Researcher: What surface does this nanobody cover on its target, an SH3b domain-containing protein from Paracoccus?

Target: MRLPVLTFGLSMLLAAPAMAAPDPALPTLFDVSGVAADDRLNIRERPAAKAPVIGMLAPDARGVEVVARQNGWALVNTAERAGWVNARYLKPRPGIWADGALPPTLSCAGTEPFWSLRQVGDQLVYETPSSSRAMRRQTVLGEAAAQRPVRTVVAADGKGRMTAVIQPAQCSDGMSDRIYGLTAVLLFEQGEQASRMMTGCCRIAP

Starting nanobody: DVQLQASGGGSVQAGGSLRLSCVASQNITEFWYTGWYRQVPGSQRERVALIAGKKADYAGSVEGRFTISRDNAKNSIYLQMNNLKPEDSAVYYCRAFSFGSYWGQGTQVTVSS

Modelled complex:
């Protein structure tokens, strides 16, 4: 008559190393985080801690558009130029690139010729120095197999149709030292008139 | 809302000069471009000069005679108009542009022969 020996193994709870969340696809919006209320987040000329300061973000700044990253530094626009922020103080904002949608604040413009495209409710408003054209948004498509910030949007009015293809690429407005993170190609189709194409940059910060 | 206040219009003889000013209610470096348009009664507004960053763009009819500039500390845009001609007579409007089109009230320029 022998009692079974219950072996109580001491289970060591091995802490798995914390897996860093994947960096979000760029461009997208971030909020400043981990900066004291009486301090600021410097924007620097180069991605280095001792580079000259060219701007700043408030400790509670929200909706900061990041267009590129390099070795723990994030490229942002300040005034009329691009600069670098220590990315440890930026937290990505979720839901910016929702499936089947544009970011609500997305707008585009070109400078040869001058044009802009902005969102107003369910419309896209295309403007030039001499005209304004509101078109109802009909379709917003993402890539079939990829989760990138690529969108095709179709809008129309009684005169015709515009298709805009918006995709990640560094983009210059040709007039400032800003660096945008999106390009746009706009195709206009209007009855029997020849189709036209416009190109430009987009941003998603307001 | 963005507010723009244009001033500096007036009457001059042909060959004279005027300087237009426009003061914005917010930081002008946040716009994609700013500048000046003009309108003769019965016509559409036409581009005169635009500025973004260090770059300026002029209508051909004013190039070499007009100079656009800005003072970011004062949120102000200027148009120096030299060697004025009767054809330059118009109401001049300042404009700021980013996601919307913001216009100042016009200032009249009248050039006599």
């Amino acid at each position: 008559m022998r009692l079974p020996v219950l072996t109580f193994g001491l289970s060591m709870l091995l802490a798995a190393p914390a897996m860093a969340a994947p960096d979000p696809a760029l461009p997208t919006l971030f909020d400043v985080s981990g900066v004291a209320a009486d301090d600021r987040l410097n924007i620097r000329e180069r991605p280095a801690a001792k580079a000259p300061v060219i701007g700043m973000l408030a400790p509670d700044a929200r909706g900061v558009e990041v267009v590129a990253r390099q070795n723990g530094w994030a490229l942002v626009n300040t005034a009329e130029r691009a600069g670098w922020v220590n990315a440890r103080y930026l937290k990505p904002r979720p839901g910016i690139w929702a499936d089947g949608a544009l970011p609500p604040t997305l707008s585009c413009a070109g400078t040869e010729p001058f044009w802009s495209l902005r969102q107003v409710g369910d419309q896209l408003v295309y403007e030039t120095p001499s005209s304004s054209r509101a078109m109802r948004r009909q379709t917003v498509l993402g890539e079939a197999a990829a989760q990138r910030p690529v969108r095709t949007v179709v809008a129309a009015d009684g005169k015709g149709r515009m298709t805009a293809v918006i995709q990640p690429a560094q983009c210059s407005d040709g007039m400032s030292d800003r660096i945008y993170g999106l390009t746009a190609v706009l195709l206009f189709e209007q009855g029997e008139q020849a189709s036209r194409m416009m190109t430009g940059c987009c941003r998603i910060a307001p | 809302d963005v507010q723009l206040q244009a001033s500096g219009g007036g009457s001059v003889q042909a060959g004279g000069s005027l300087r237009l000013s426009c003061v914005a209610s917010q930081n002008i470096t946040e716009f994609w471009y700013t500048g000046w348009y003009r309108q003769v009664p019965g016509s559409q507004r036409e581009r005169v000069a635009l500025i973004a960053g260090k770059k300026a763009d002029y209508a051909g009819s004013v190039e070499g005679r007009f100079t656009i500039s800005r003072d970011n500390a004062k949120n102000s845009i200027y148009l120096q108009m030299n060697n004025l001609k009767p054809e330059d007579s118009a109401v001049y409007y300042c404009r700021a542009f980013s996601f919307g089109s913001y216009w100042g009230q016009g200032t009249q320029v009248t050039v006599s022969s």

Modeller: It covers strands carrying target Ser107, Ser116 and Arg203, and loops carrying Glu80, Phe114 and Met175. Numbering is sequential along each chain, with no antibody scheme. All structures and outcomes here are computed, not measured.

Researcher: Binder Ser98 and Gly100, in CDR3, graze target Ser116 and Arg118 respectively. If we change serine 98 to arginine and glycine 100 to isoleucine, do we lose affinity?

Modeller: No, predicted affinity is about the same, and we keep the starting design. Ile100 rests against target Arg118, but Arg98 approaches target Arg203, so repulsion may offset the added packing.

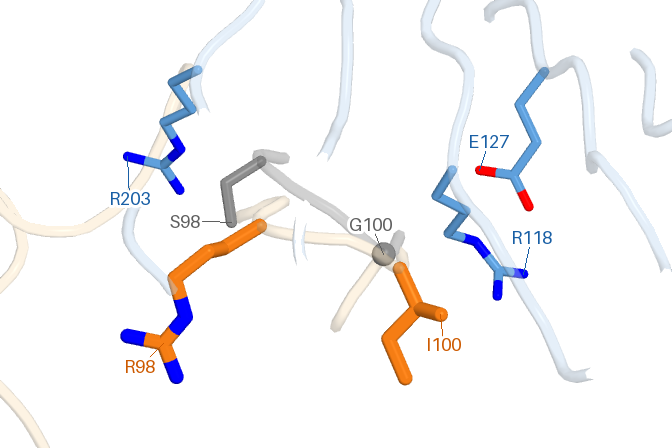
Serine 98 to arginine and glycine 100 to isoleucine, with old side chains gray, new ones orange, and target Arg118, Glu127 and Arg203 blue. Here and below, any dashes link polar atoms that lie close in one sampled model; only those that persist from model to model count as bonds in the text.

Researcher: Binder Tyr33, in CDR1, lies against target Phe114. Characterise the outcome of tyrosine 33 to arginine with glycine 100 to methionine.

Modeller: Greatly impaired binding is predicted, with no reliable pose. A charge may be unwelcome beside that aromatic ring.

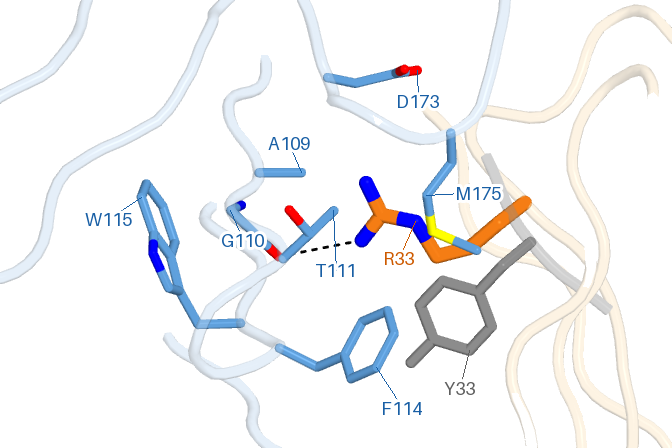
Tyrosine 33 to arginine, with target Phe114, Trp115 and Met175.

Researcher: In CDR3, Arg95 brushes target Thr128 and Pro129. Which way does affinity move with arginine 95 to lysine and serine 98 to threonine?

Modeller: Predicted affinity stays roughly put, so neither is kept. Thr98 hydrogen-bonds to target Arg203, and binder Ser101 to target Glu127, perhaps merely replacing bonds to water.

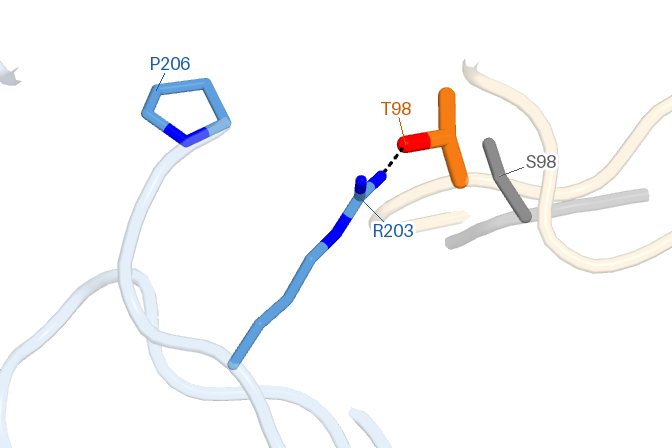
Serine 98 to threonine, with target Arg203 and Pro206.

Researcher: Binder Ser101 just reaches target Glu127. Assume tyrosine 33 to phenylalanine and serine 101 to alanine are introduced. Is binding predicted to drop?

Modeller: No, it is predicted to rise greatly, making this the best design so far. The nanobody shifts: Phe33 meets target Trp115 and Ser116, and Ala101 meets target Arg118. Binder Trp32 and Glu30 gain hydrogen bonds to target Ser107 and Arg203 respectively. Shedding hydroxyls may allow a closer fit, though either mutation could be responsible.

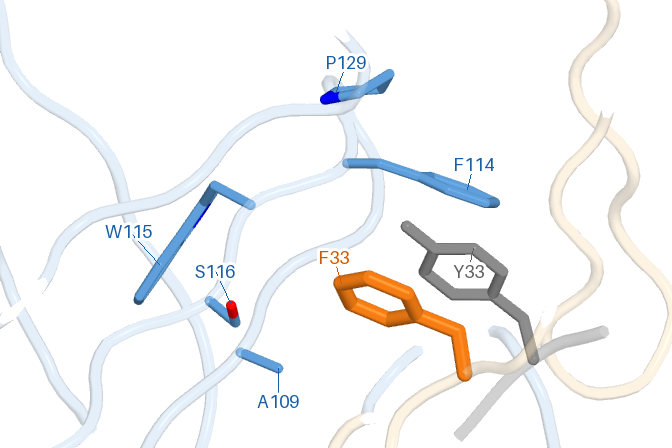
Tyrosine 33 to phenylalanine, with target Phe114, Trp115 and Ser116.

Researcher: Binder Arg95 now pairs with target Glu127, near target Arg118. Explain what arginine 95 to lysine does alongside phenylalanine 33 to tyrosine.

Modeller: The pair impairs predicted binding. Lys95 keeps the salt bridge, while Tyr33 loses target Trp115 and only skims Ser116, suggesting its hydroxyl fits poorly.

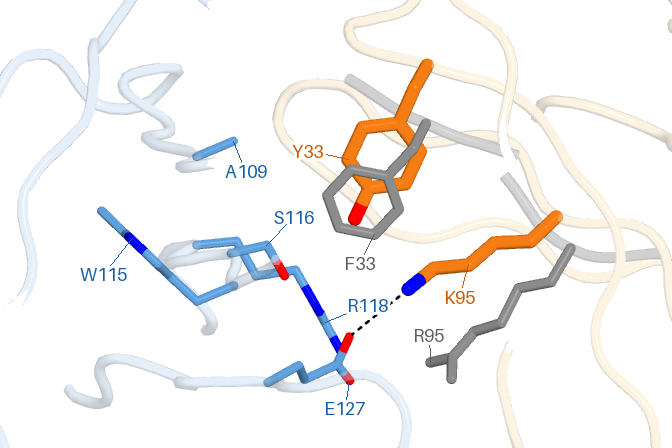
Phenylalanine 33 to tyrosine and arginine 95 to lysine, with target Trp115, Ser116 and Glu127.

Researcher: Binder Glu30 has a backbone hydrogen bond with target Arg203. I need something at least matching the best design so far. Does glutamate 30 to glycine with phenylalanine 33 to glutamate clear that bar?

Modeller: No, it is predicted to fall far short, without a dependable pose. Glycine may loosen CDR1, and a carboxylate probably cannot replace the ring's packing.

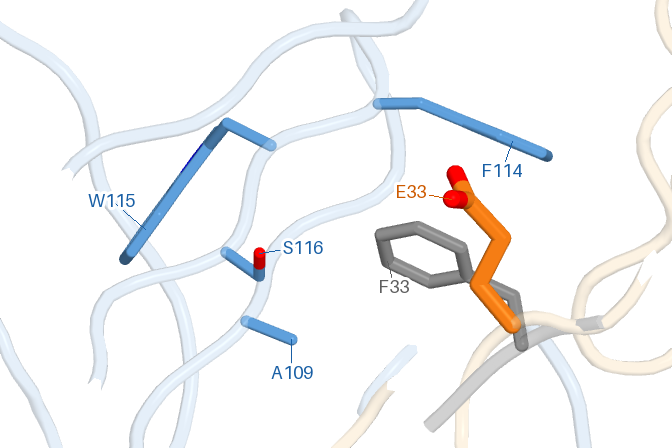
Phenylalanine 33 to glutamate, overlaid on the earlier pose, with target Phe114, Trp115 and Ser116.

Researcher: Binder Phe31 grazes target Arg203, while Lys55 in CDR2 pairs with target Glu112 and leans on Phe114. Do we lose affinity with phenylalanine 31 to leucine and lysine 55 to glutamate?

Modeller: Yes, predicted affinity falls sharply, and the placement becomes uncertain. Reversing the charge plausibly turns attraction to target Glu112 into repulsion.

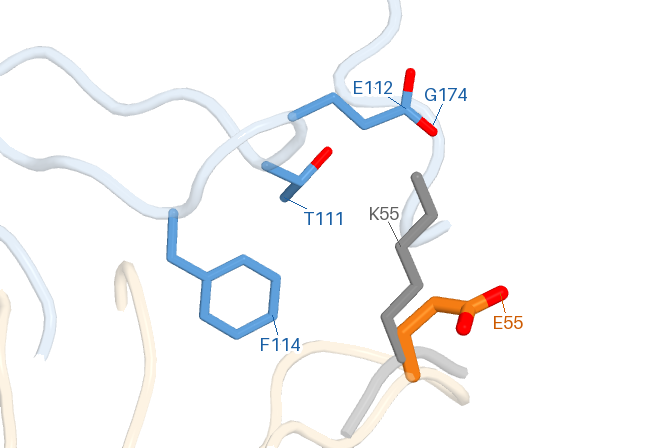
Lysine 55 to glutamate, overlaid on the earlier pose, with target Glu112 and Phe114.

Researcher: Leu50 in CDR2 contacts target Phe114 and Pro129. Characterise phenylalanine 31 to tyrosine with leucine 50 to glycine.

Modeller: Much weaker binding is predicted. The pose moves and neither new residue holds a steady contact. Losing leucine likely removes hydrophobic support for those target rings.

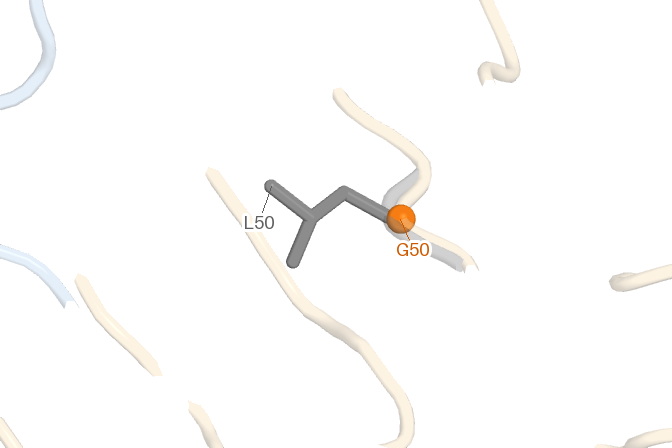
Leucine 50 to glycine, with the old binder overlaid on the new pose.

Researcher: Binder Phe33 still rests on target Trp115 and Ser116, and Gly100 skims target Arg118. Where does affinity go with phenylalanine 33 to glycine and glycine 100 to aspartate?

Modeller: Steeply downward, in the prediction. The pose shifts, Gly33 holds no stable contact, and Asp100 only grazes target Arg118 despite their opposite charges. The missing ring is the likely cost.

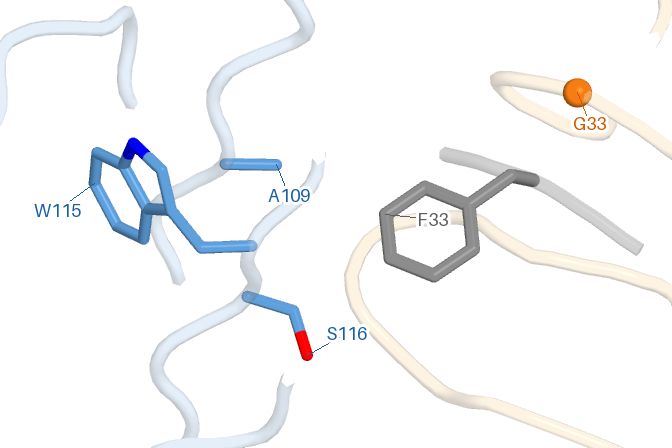
Phenylalanine 33 to glycine, with target Ala109, Trp115 and Ser116.

Researcher: Binder Thr29 touches target Ala79, Glu80 and Arg178. Binder Trp32 nestles among target Ser107 to Ala109, Tyr180, and Cys201 to Arg203. Assuming threonine 29 to tyrosine and tryptophan 32 to valine, is binding predicted to drop?

Modeller: Yes, it is predicted to drop greatly. Tyr29 preserves the old contacts, but the nanobody shifts and Val32 merely brushes target loops. Valine seems too small for tryptophan's site.

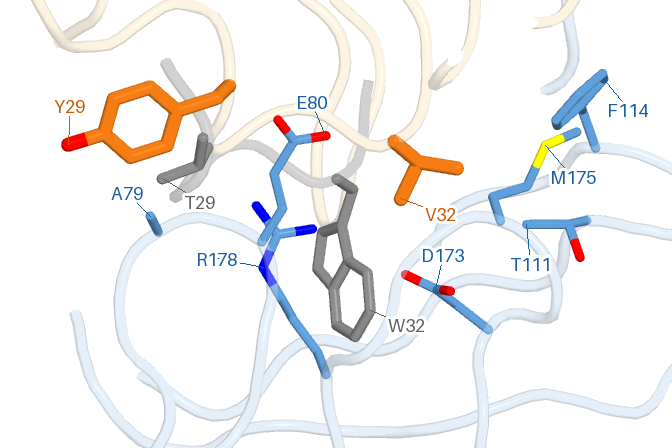
Tryptophan 32 to valine and threonine 29 to tyrosine, with target Glu80, Phe114 and Arg178.

Researcher: Gly53 in CDR2 lightly touches target Glu80 and Met175. Explain what glycine 53 to arginine does with glutamate 30 to leucine.

Modeller: This mutant severely impairs modelled binding. Arg53 lies against target Glu80, but the pose changes, Leu30 lacks the bond to target Arg203, and binder Phe33 leaves target Trp115 and Ser116. Either mutation may unseat CDR1.

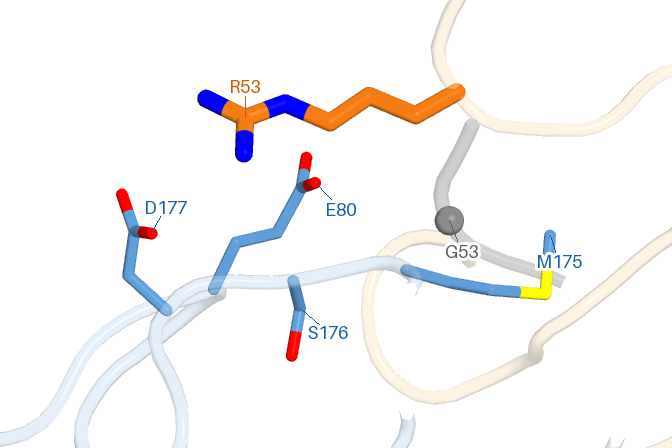
Glycine 53 to arginine, with target Glu80 and Met175.

Researcher: Binder Gly53 and Gly100 both make only glancing contacts. Does glycine 53 to alanine with glycine 100 to leucine at least match the best design so far?

Modeller: Yes, it is predicted to surpass it, and both mutations carry forward. Ala53 forms a backbone-to-backbone hydrogen bond with target Met175 and contacts Ser176, while Leu100 only brushes target Arg118. A methyl group may steady CDR2 against this loop, though its effect is not isolated.

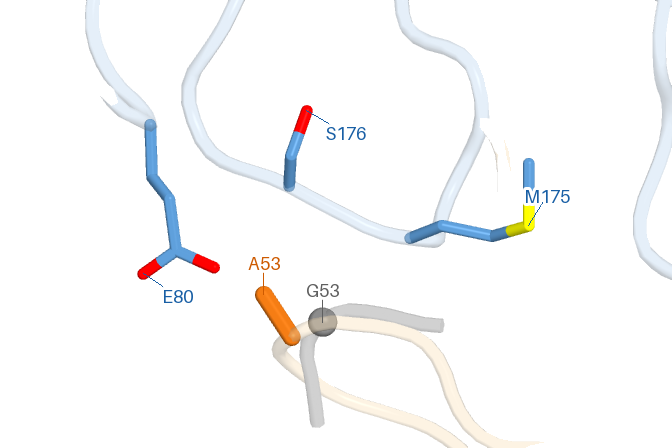
Glycine 53 to alanine, with target Glu80, Met175 and Ser176.

Researcher: Binder Trp32 and Ala53 hydrogen-bond to target Ser107 and Met175 respectively. If we change tryptophan 32 to phenylalanine and alanine 53 to glycine, do we lose affinity?

Modeller: Yes, computed affinity falls steeply. The pose shifts, taking Phe32 toward target Thr111, Phe114 and Asp173, and Gly53 has no lasting contact. Phenylalanine lacks tryptophan's reach and ring NH, which probably matter here.

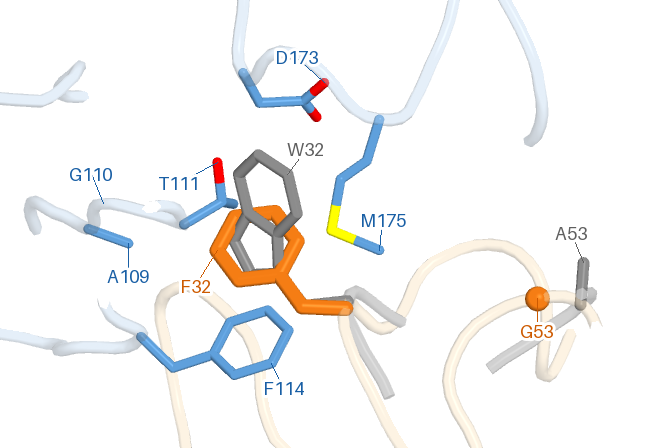
Tryptophan 32 to phenylalanine and alanine 53 to glycine, with the old binder overlaid on the new pose beside target Thr111, Phe114 and Met175.

Researcher: Binder Glu30 retains its bond to target Arg203, and Leu100 grazes target Arg118. Characterise glutamate 30 to methionine with leucine 100 to glycine.

Modeller: Strongly impaired binding is predicted. That bond disappears, as does packing against target Trp115 and Arg118. Glutamate's charge may suit the nearby target arginines, but the contacts do not cleanly explain so large a loss.

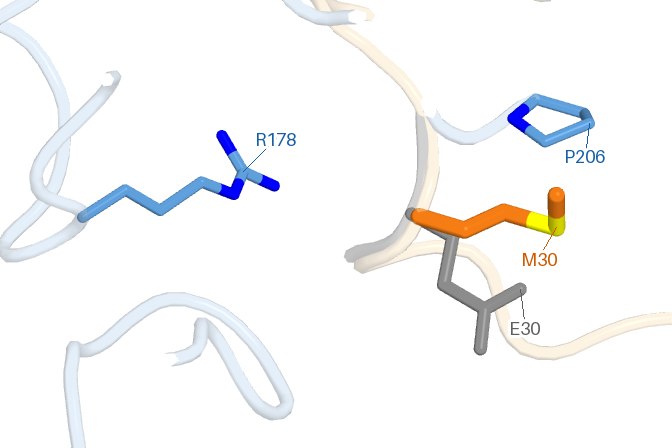
Glutamate 30 to methionine, with target Arg178 and Pro206.

Researcher: With binder Trp32 still against target Ser107, which way does affinity move with tryptophan 32 to phenylalanine and leucine 100 to glycine?

Modeller: Far downward, as modelled. In a shifted pose, Phe32 keeps target Ala109 and Tyr180 but loses Ser107 and Cys201 to Arg203, while Gly100 skims target Ser116. Again, the smaller ring seems unable to anchor CDR1.

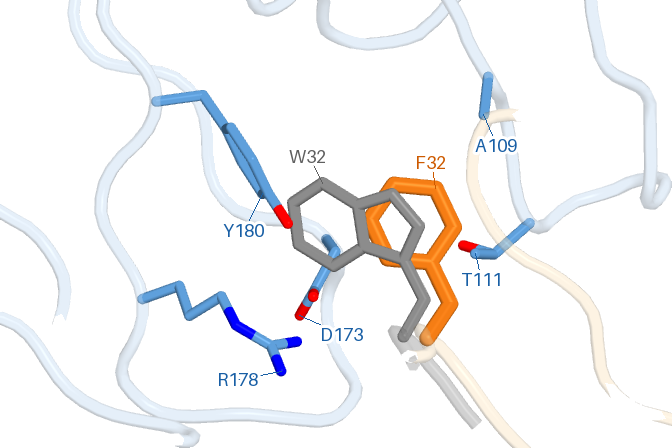
Tryptophan 32 to phenylalanine, with the old binder overlaid on the new pose beside target Ala109, Asp173 and Tyr180.

Researcher: Which design is best overall?

Modeller: The one combining tyrosine 33 to phenylalanine, glycine 53 to alanine, glycine 100 to leucine and serine 101 to alanine. Its interface is confidently modelled, and its predicted binding far exceeds the starting design's.

Final sequence: DVQLQASGGGSVQAGGSLRLSCVASQNITEFWFTGWYRQVPGSQRERVALIAAKKADYAGSVEGRFTISRDNAKNSIYLQMNNLKPEDSAVYYCRAFSFLAYWGQGTQVTVSS

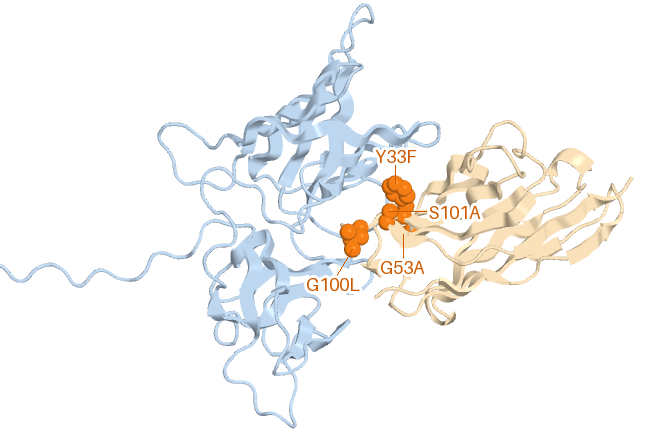
The final complex, with the target pale blue, the binder pale orange, and side chains that differ from the start as orange spheres.

Researcher: What does this target want from a binder?

Modeller: In CDR1, the predictions favor tryptophan at 32, hydrogen-bonded to target Ser107, phenylalanine at 33 against target Phe114 to Ser116, and glutamate at 30 near target Arg203. In CDR2, they favor hydrophobic Leu50, small Ala53, and positive Lys54 and Lys55 facing target Asp177 and Glu112. Binder Arg70 and Arg95 add salt bridges to target Glu80 and Glu127, and small Ala101 sits against target Arg118.

Because the mutations come in pairs, individual roles remain inferences. Still, the predictions argue against shrinking binder position 32 or 50, putting a charge, hydroxyl or glycine at 33, replacing Glu30, adding a bulky residue at 53, or reversing the charge at 55.